# Mutating a nanobody against a DUF2750 protein

Target, a DUF2750 domain-containing protein from Alteromonadaceae: MLKDDEFINLNPDQRIAKFFETVNAQGELFILNDDDGCVMLTSDDEEGVPVWPTASLASMWADQEWEHCEAKAISLDVWLSRWTEGLSKDFLNVIIAPLPAEESELMTPEDFADKLA

Starting nanobody: QVQLQESGGGLVQAGGSLRLSCAKSGRGSIIAAAGWFRQAPGKEREFVAAIIGARGVTNYADSVKGRFTILRDKGMNTAYLQMNSLEPEDTAVYYCAAYIREYGSKKLDFFWGQGTQVTVSS

The predicted pose of the binder on its target:
């Protein structure tokens, strides 16, 4: 059972480890999206889809004009069969639980998939 | 083009206080999340504090908990770092970082500021 403040207060290496522990145990991960698509991140010409271990963590970003975006659960089975290939074809990375005061952990879709159960 | 500009640095005696500001330029966007890093001479850059979302969820490095407070203005155009009980070990260049969200966009763009020097003397 992962609480928001517990996760946010971990150091970067601990957050990455906790992310995979959580999503592998629960069988799903979260993106932030609406009817038109999912939220994207860019940094230094890198682009990717942010993913979160809980709906609550993803929803921290769904305010102001994004209040219509919702955290969406994606099962690991759907992620591995559809999202991994789709992101790879589009040259997109996976960005794990970004926080603003550190460079985000980026993984290729393939490296990310290798860490899923 | 959005840019982040830090200000409020300077020289202060141990035990003193400073307030840093990080202002974004440009219209039609907001600071969706902001944070502060610092880098002392000969050391790696380290995380200091972060604030996420309009509700203001915060996170702090252990070394500054209880002494530093991150804040953001209501308009989400400026982030602040209130630094109290300053120690010589807090001497560093302080960098603001932020995810900027432009109105009508589903993208978050990450930017670094230029840095502001904080020097704490004995």
């Amino acid at each position: 059972m992962l609480k928001d403040d517990e996760f946010i207060n971990l150091n970067p290496d601990q957050r990455i480890a906790k992310f995979f522990e959580t999503v592998n145990a629960q069988g799903e991960l979260f993106i932030l999206n609406d009817d038109d698509g999912c939220v994207m991140l860019t940094s230094d010409d890198e682009e990717g889809v942010p993913v979160w271990p809980t709906a609550s963590l993803a929803s921290m970003w769904a305010d102001q004009e994004w209040e219509h975006c919702e955290a969406k659960a994606i099962s690991l089975d759907v992620w591995l069969s559809r999202w991994t290939e789709g992101l790879s074809k589009d040259f997109l990375n996976v960005i794990i639980a970004p926080l603003p005061a550190e460079e985000s952990e980026l993984m290729t879709p393939e490296d990310f998939a290798d860490k899923l159960a | 083009q959005v840019q982040l500009q830090e200000s409020g640095g300077g020289l202060v005696q141990a035990g003193g206080s400073l307030r840093l500001s990080c202002a974004k330029s440009g219209r039609g966007s907001i600071i969706a999340a902001a944070g502060w890093f610092r880098q002392a001479p000969g050391k790696e850059r380290e995380f200091v504090a972060a604030i996420i979302g309009a509700r203001g969820v915060t996170n702090y490095a252990d070394s500054v908990k209880g002494r530093f407070t991150i804040l953001r203005d209501k308009g989400m155009n400026t982030a602040y770092l209130q630094m109290n009980s300053l120690e010589p070990e807090d001497t560093a260049v302080y960098y603001c970082a932020a995810y900027i969200r432009e109105y009508g966009s589903k993208k978050l763009d990450f930017f670094w500021g230029q840095g502001t020097q904080v020097t704490v003397s004995s």

The site combines a hydrophobic patch on the target (L41, M60, W61, P100), a strand running through M40 and T42, and acidic loops around D34 and D63. The nanobody's CDR3 pairs with the strand, while CDR1, CDR2 and framework residues gather around P100 and A101. Residues are numbered sequentially along each chain, not by an antibody scheme.

All structures and binding effects here come from a model, and none is measured. Each mutant is built on and compared with the template, the best design so far.

## 1. D109W

D109W leaves computed binding about level. In CDR3, the aspartate hydrogen-bonds to target T42, and the tryptophan packs against that residue instead. Other contacts shift in both directions, so the exchanges may simply cancel. The template keeps D109.

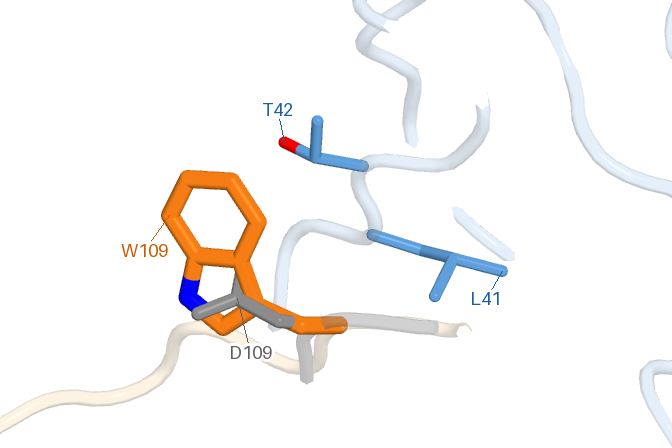
D109W beside target L41 and T42, with the old side chain gray, the new one orange and target residues blue. These views use one predicted model apiece and draw its polar contacts as dashes; only those that persist from model to model count as bonds in the text.

## 2. K106N

K106N is inferior by the score. This CDR3 lysine forms a salt bridge with target D34, lies along D36 to V39 and pairs its backbone with M40. The mutant has no reliable docked structure, but asparagine plausibly lacks both the reach and the charge for this acidic loop. K106 stays.

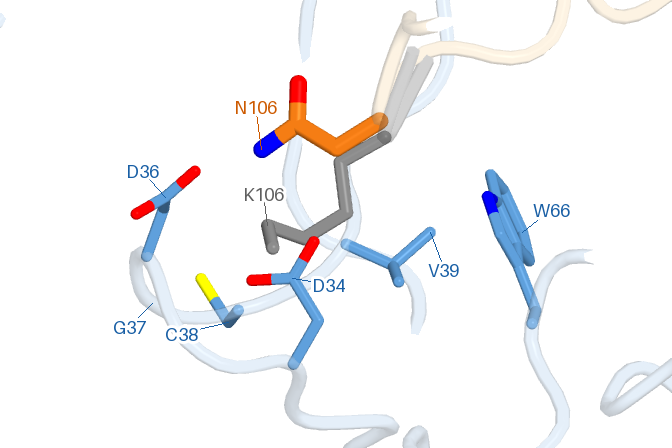
K106N with target D34, D36 to V39 and W66.

## 3. K107R+L108S

K107R+L108S underperforms in silico. In the template's CDR3, K107 forms a salt bridge with target E47, while L108 packs against L41, W61 and W66 and pairs its backbone with M40 and T42. The model cannot place the mutant with confidence. Arginine preserves the charge, so the loss of leucine's hydrophobic bulk is the likelier cause, though the two are not separated. Neither is kept.

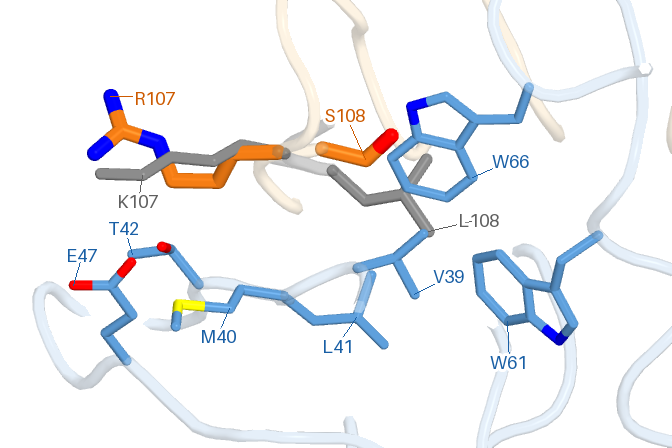
K107R+L108S with target V39 to T42, E47, W61 and W66.

## 4. Y99T+R101K

Y99T+R101K comes out far behind in the prediction. At the start of CDR3, Y99 covers target L41, W61 and P100 and hydrogen-bonds to S104, while R101 forms salt bridges with D63 and E65. Threonine offers much less surface, and lysine fewer hydrogen-bonding options. Either could explain the mutant's uncertain placement, and both are dropped.

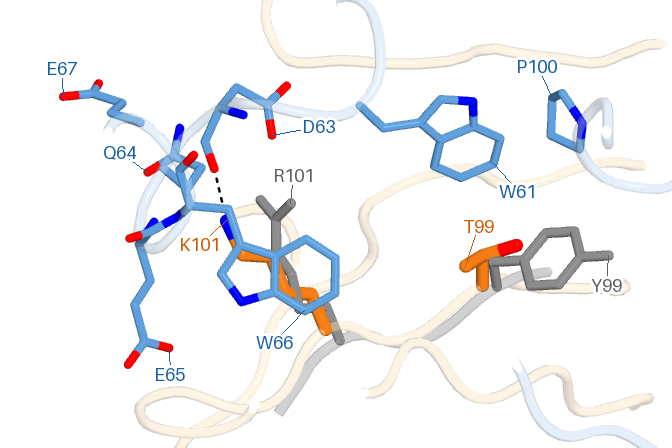
Y99T+R101K with target W61, D63 to E67 and P100.

## 5. A50D+Y103W

With A50D+Y103W, computed binding goes down sharply. A50 in CDR2 rests on target P100, and Y103 in CDR3 on E65. No dependable complex emerges. Burying a carboxylate against proline would be costly, but the larger ring at 103 may share the blame. The template is unchanged.

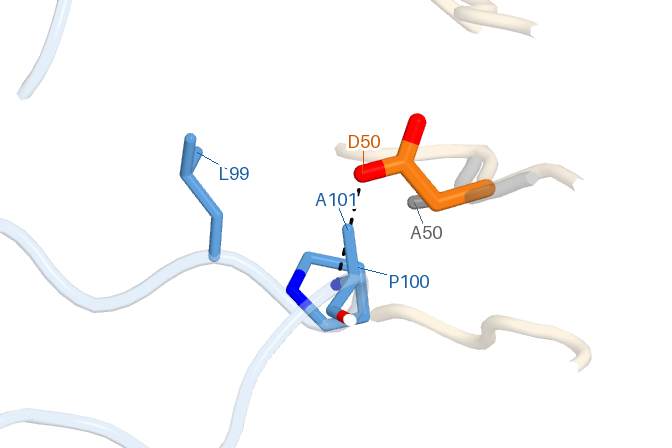
A50D beside target L99, P100 and A101.

## 6. G35N

G35N is inferior by the score. This CDR1 glycine only grazes target P100 and A101, and the mutant's binding mode is unresolved. An added side chain may crowd that loop or disturb the nanobody's own packing. G35 is retained.

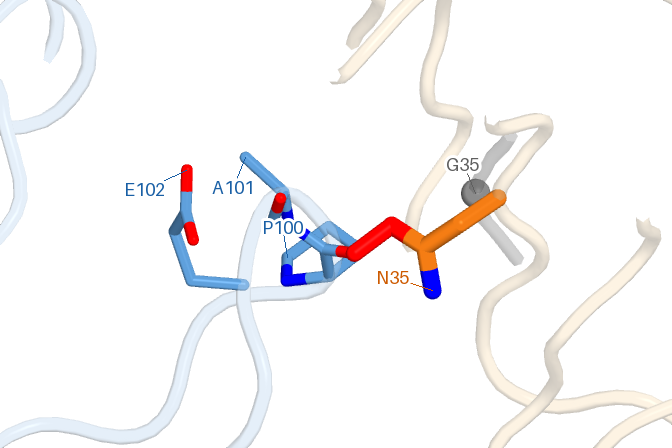
G35N near target P100, A101 and E102.

## 7. Y103P

Y103P outperforms the template in silico. The tyrosine packs on target E65, whereas proline makes no consistent contact. Elsewhere, binder F47 takes over from F37 against target E102, and binder A97 reaches target A101. The local contacts do not explain the gain, though CDR3 may settle better without the aromatic ring. Y103P joins the template.

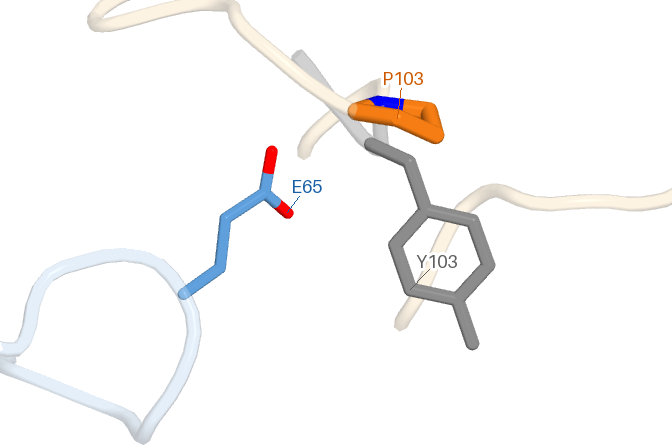
Y103P beside target E65.

## 8. K106I+L108E

K106I+L108E falls far behind in the prediction. Isoleucine cannot keep the salt bridge from K106 to target D34. Glutamate puts a negative charge where L108 meets target V39, L41, W61 and W66, on an already acidic protein. The mutant has no trustworthy pose, and either mutation could be responsible. Both are discarded.

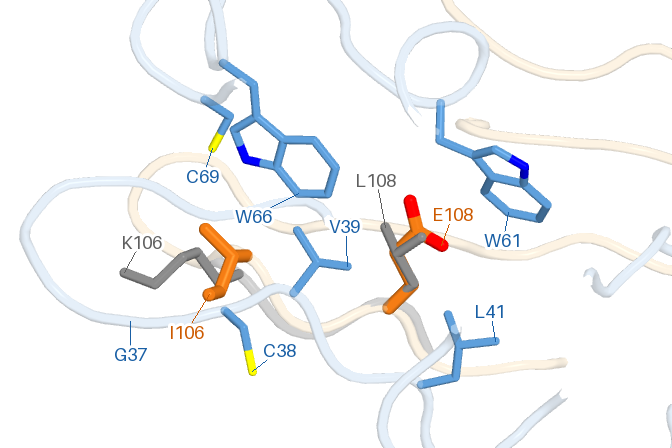
K106I+L108E laid onto the template's pose, with target G37 to V39, L41, W61, W66 and C69.

## 9. F110Y

F110Y is superior by the score. Both residues pair their backbone with target T42 and pack on S43, but tyrosine adds a hydrogen bond to the backbone of target A101. Its hydroxyl probably lets this CDR3 position tie two parts of the site together, outweighing a lost bond between binder N59 and target N9. F110Y is carried forward.

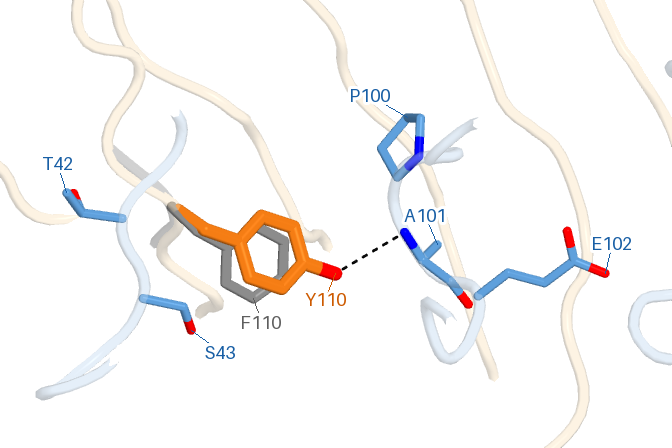
F110Y with target T42, S43 and P100 to E102.

## 10. I30Y

Computed binding goes down with I30Y. The CDR1 isoleucine packs on target D63. Tyrosine instead lies against Q64 and hydrogen-bonds to the backbone of E65. These new contacts do not account for the decline, which may reflect how CDR1 accommodates a different shape. I30 stays.

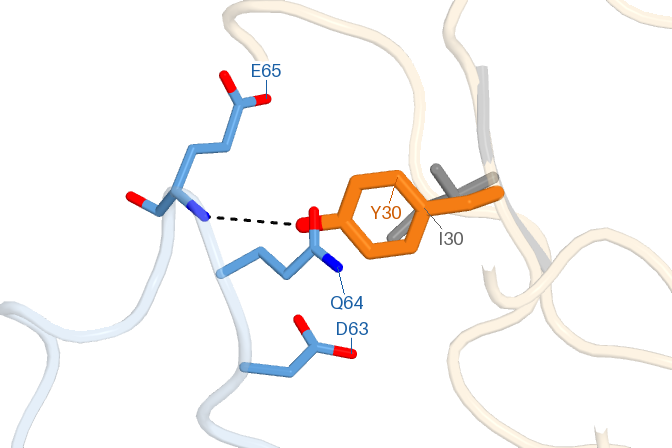
I30Y beside target D63, Q64 and E65.

## 11. A34F

A34F underperforms by a wide margin in silico. The CDR1 alanine makes only glancing contact with target P100, and the mutant cannot be docked convincingly. A phenyl ring probably has no room here, either at the interface or within the nanobody. A34 is kept.

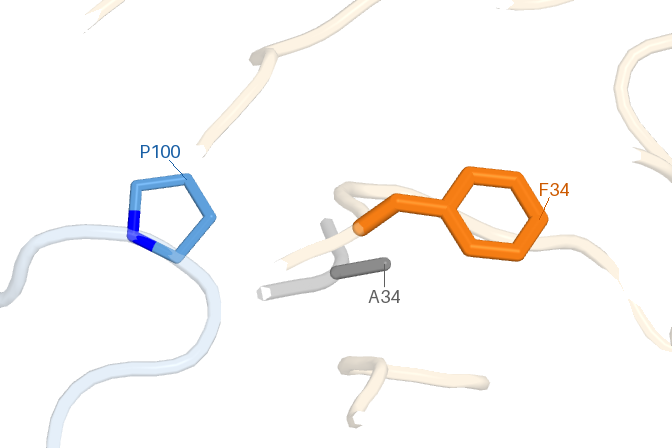
A34F near target P100.

## 12. L108R

L108R is far inferior by the score. Arginine keeps the backbone pairing with target M40 and T42 and still touches L41, but it gives up W61 and W66. It forms a salt bridge with target D34, while binder K106 loses its own. The mutant thus appears to sacrifice hydrophobic packing merely to change which residue pairs with D34. L108 remains.

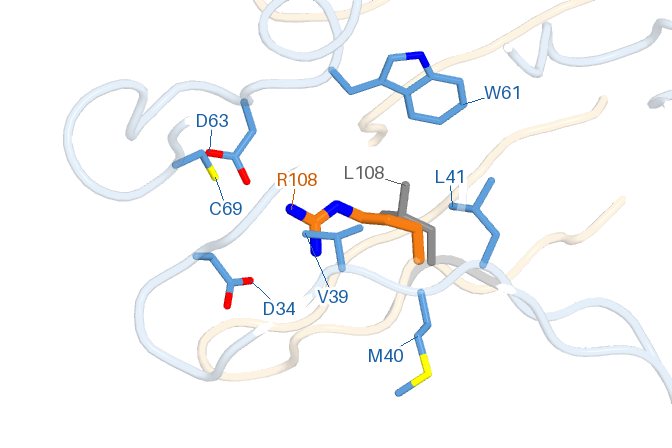
L108R with target D34, V39 to L41, W61, D63 and C69.

## 13. P103K+K107T

P103K+K107T comes out ahead in the prediction. Proline hardly reaches target E65, whereas lysine packs on W66. T107 gives up the salt bridge to target E47 and packs on T42. Binder R101 also trades its salt bridge with target D63 for a hydrogen bond to the W61 backbone.

Lysine's long chain suits a tryptophan in an acidic loop, and threonine suits a strand, but neither can be credited alone. Both enter the template.

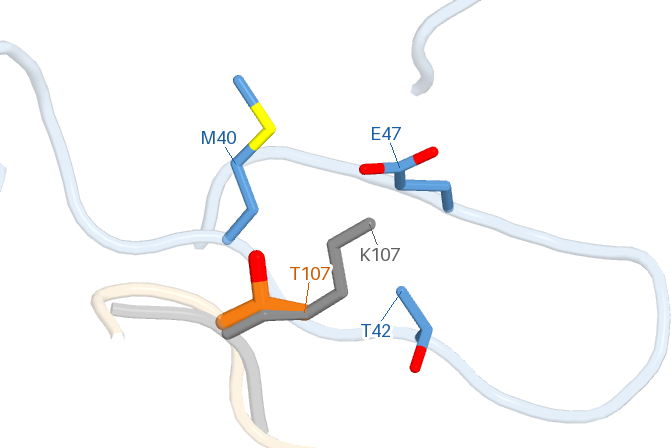
K107T with target M40, T42 and E47.

## 14. I30L

I30L underperforms in silico. In this template I30 packs on target W66, and leucine makes no lasting contact. Binder R101 also loses its hold on the target's W61 backbone and on E67. With tyrosine also behind, isoleucine's branching close to the backbone may matter more than hydrophobicity alone. I30 is retained.

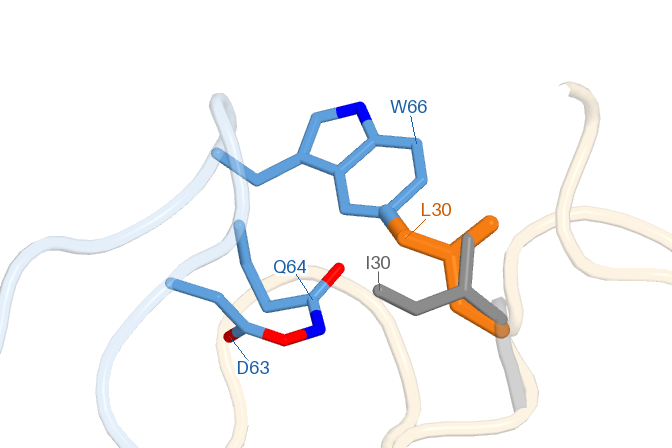
I30L near target D63, Q64 and W66.

## 15. A50G

With A50G, computed binding goes down steeply. Alanine's methyl group packs on target P100, while glycine just brushes A101. Binder A97 loses target A101, and Y110 loses both its packing on P100 and its hydrogen bond to A101. The methyl group seems to help seat this whole target loop, so A50 stays.

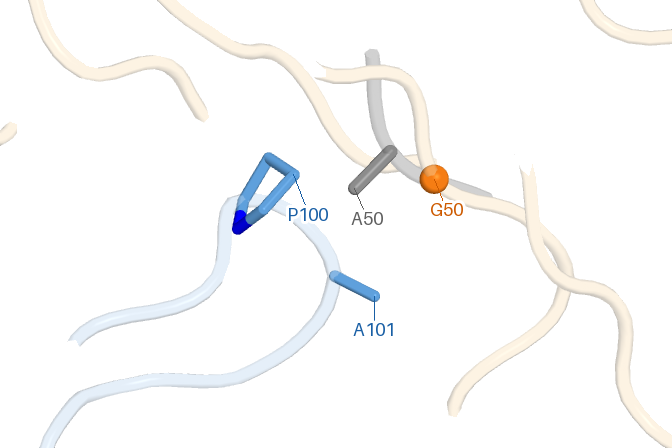
A50G beside target P100 and A101.

## 16. Y99V

Y99V lands far behind in the prediction. Tyrosine spans target L41, W61 and P100, but valine reaches only W61. Binder R101 regains its salt bridge with target D63, which evidently does not compensate. As with the earlier threonine, a short side chain probably leaves the hydrophobic patch underfilled. Y99 is kept.

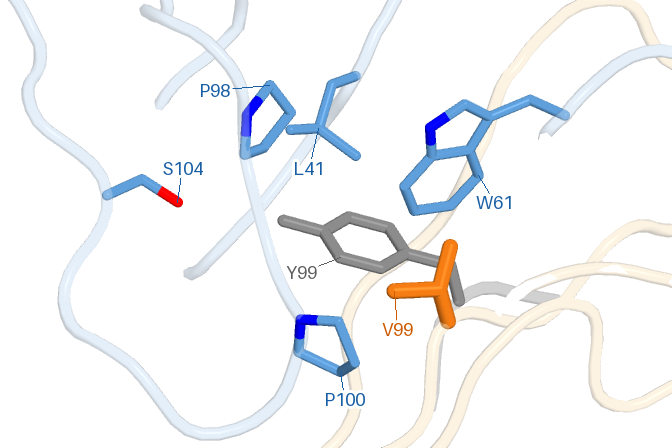
Y99V with target L41, W61, P98, P100 and S104.

## 17. G104N

G104N is roughly even by the score. The CDR3 glycine sits at the edge of contact with target W66, and asparagine forms a backbone-to-backbone hydrogen bond with it. The bond brings no clear predicted benefit, perhaps because the loop gives up some of glycine's freedom. The template keeps G104.

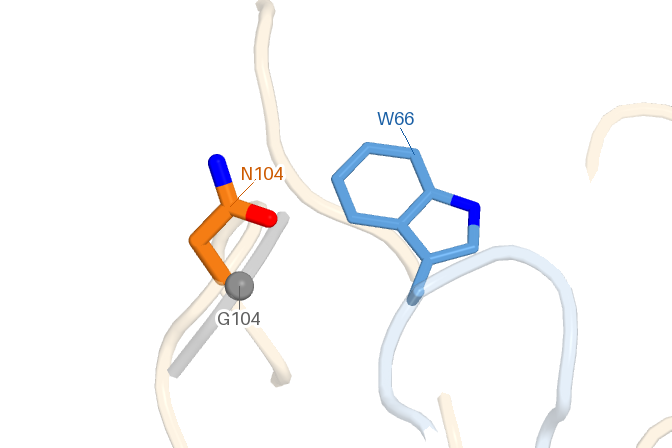
G104N beside target W66.

## 18. G28K+A33D

G28K+A33D underperforms heavily in silico. Within CDR1, G28 only skims target W66, while A33 packs against W61 and P100. The model finds no convincing arrangement for the mutant. A carboxylate against those nonpolar rings is the more obvious liability, although replacing the glycine could also distort the loop. Neither is adopted.

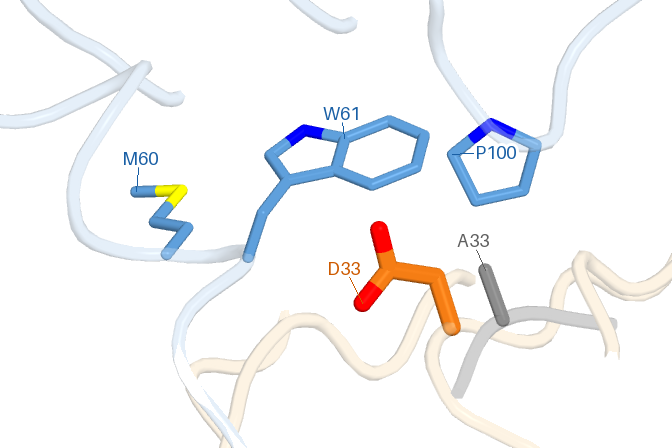
A33D with target M60, W61 and P100.

## 19. G104R+Y110F

G104R+Y110F is far inferior by the score. It places a long, charged side chain near target W66 and removes the hydroxyl that probably bonds to the A101 backbone. The mutant's pose is uncertain. Earlier templates dock with F110, so arginine may contribute to the drop, but it is not tested alone. Both mutations are rejected.

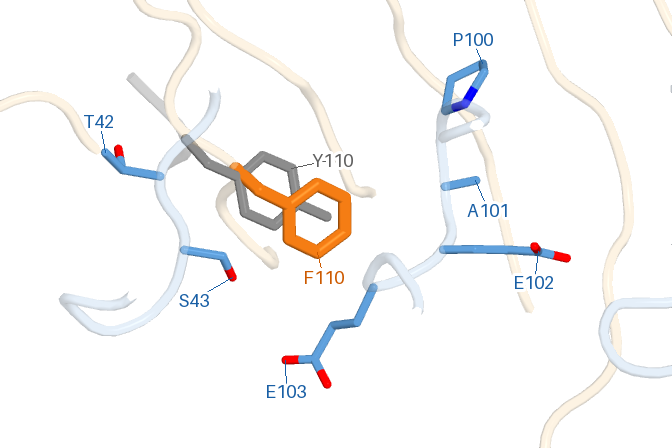
Y110F with target T42, S43 and P100 to E103.

## The final template and what the target wants

The best design is mutant 13, which differs from the start by Y103K+K107T+F110Y. It comes out far ahead of the starting nanobody in the prediction, with a confidently modelled interface.

Final nanobody: QVQLQESGGGLVQAGGSLRLSCAKSGRGSIIAAAGWFRQAPGKEREFVAAIIGARGVTNYADSVKGRFTILRDKGMNTAYLQMNSLEPEDTAVYYCAAYIREKGSKTLDYFWGQGTQVTVSS

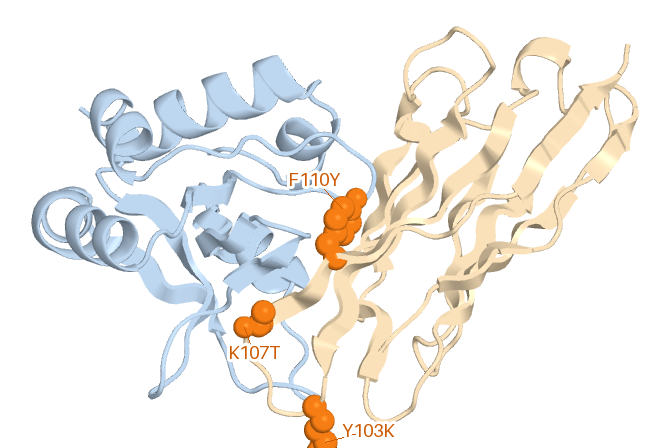
The final complex, with the target pale blue, the binder pale orange and side chains that differ from the start as orange spheres.

The predictions favor a CDR3 that pairs its backbone with target M40 and T42 through binder positions 106, 108 and 110. Along that stretch they favor lysine at 106 for target D34, leucine at 108 for L41 and W61, and tyrosine at 110 to reach the A101 backbone. Binder Y99 supplies the large ring that spans target L41, W61 and P100.

Around target P100, the model prefers small residues, with binder A33 and A50 in contact and A34 and G35 close by. Near target W66 it prefers isoleucine at binder 30, and K103 together with T107 farther along CDR3. Binder 109 tolerates tryptophan and 104 tolerates asparagine, neither with a clear gain.

The predictions argue against putting charge into the hydrophobic patch, shortening binder 99 or 106, removing the methyl group at 50, or enlarging 34 or 35. Although the target is acidic, a new salt bridge does not make up for lost hydrophobic packing in these models.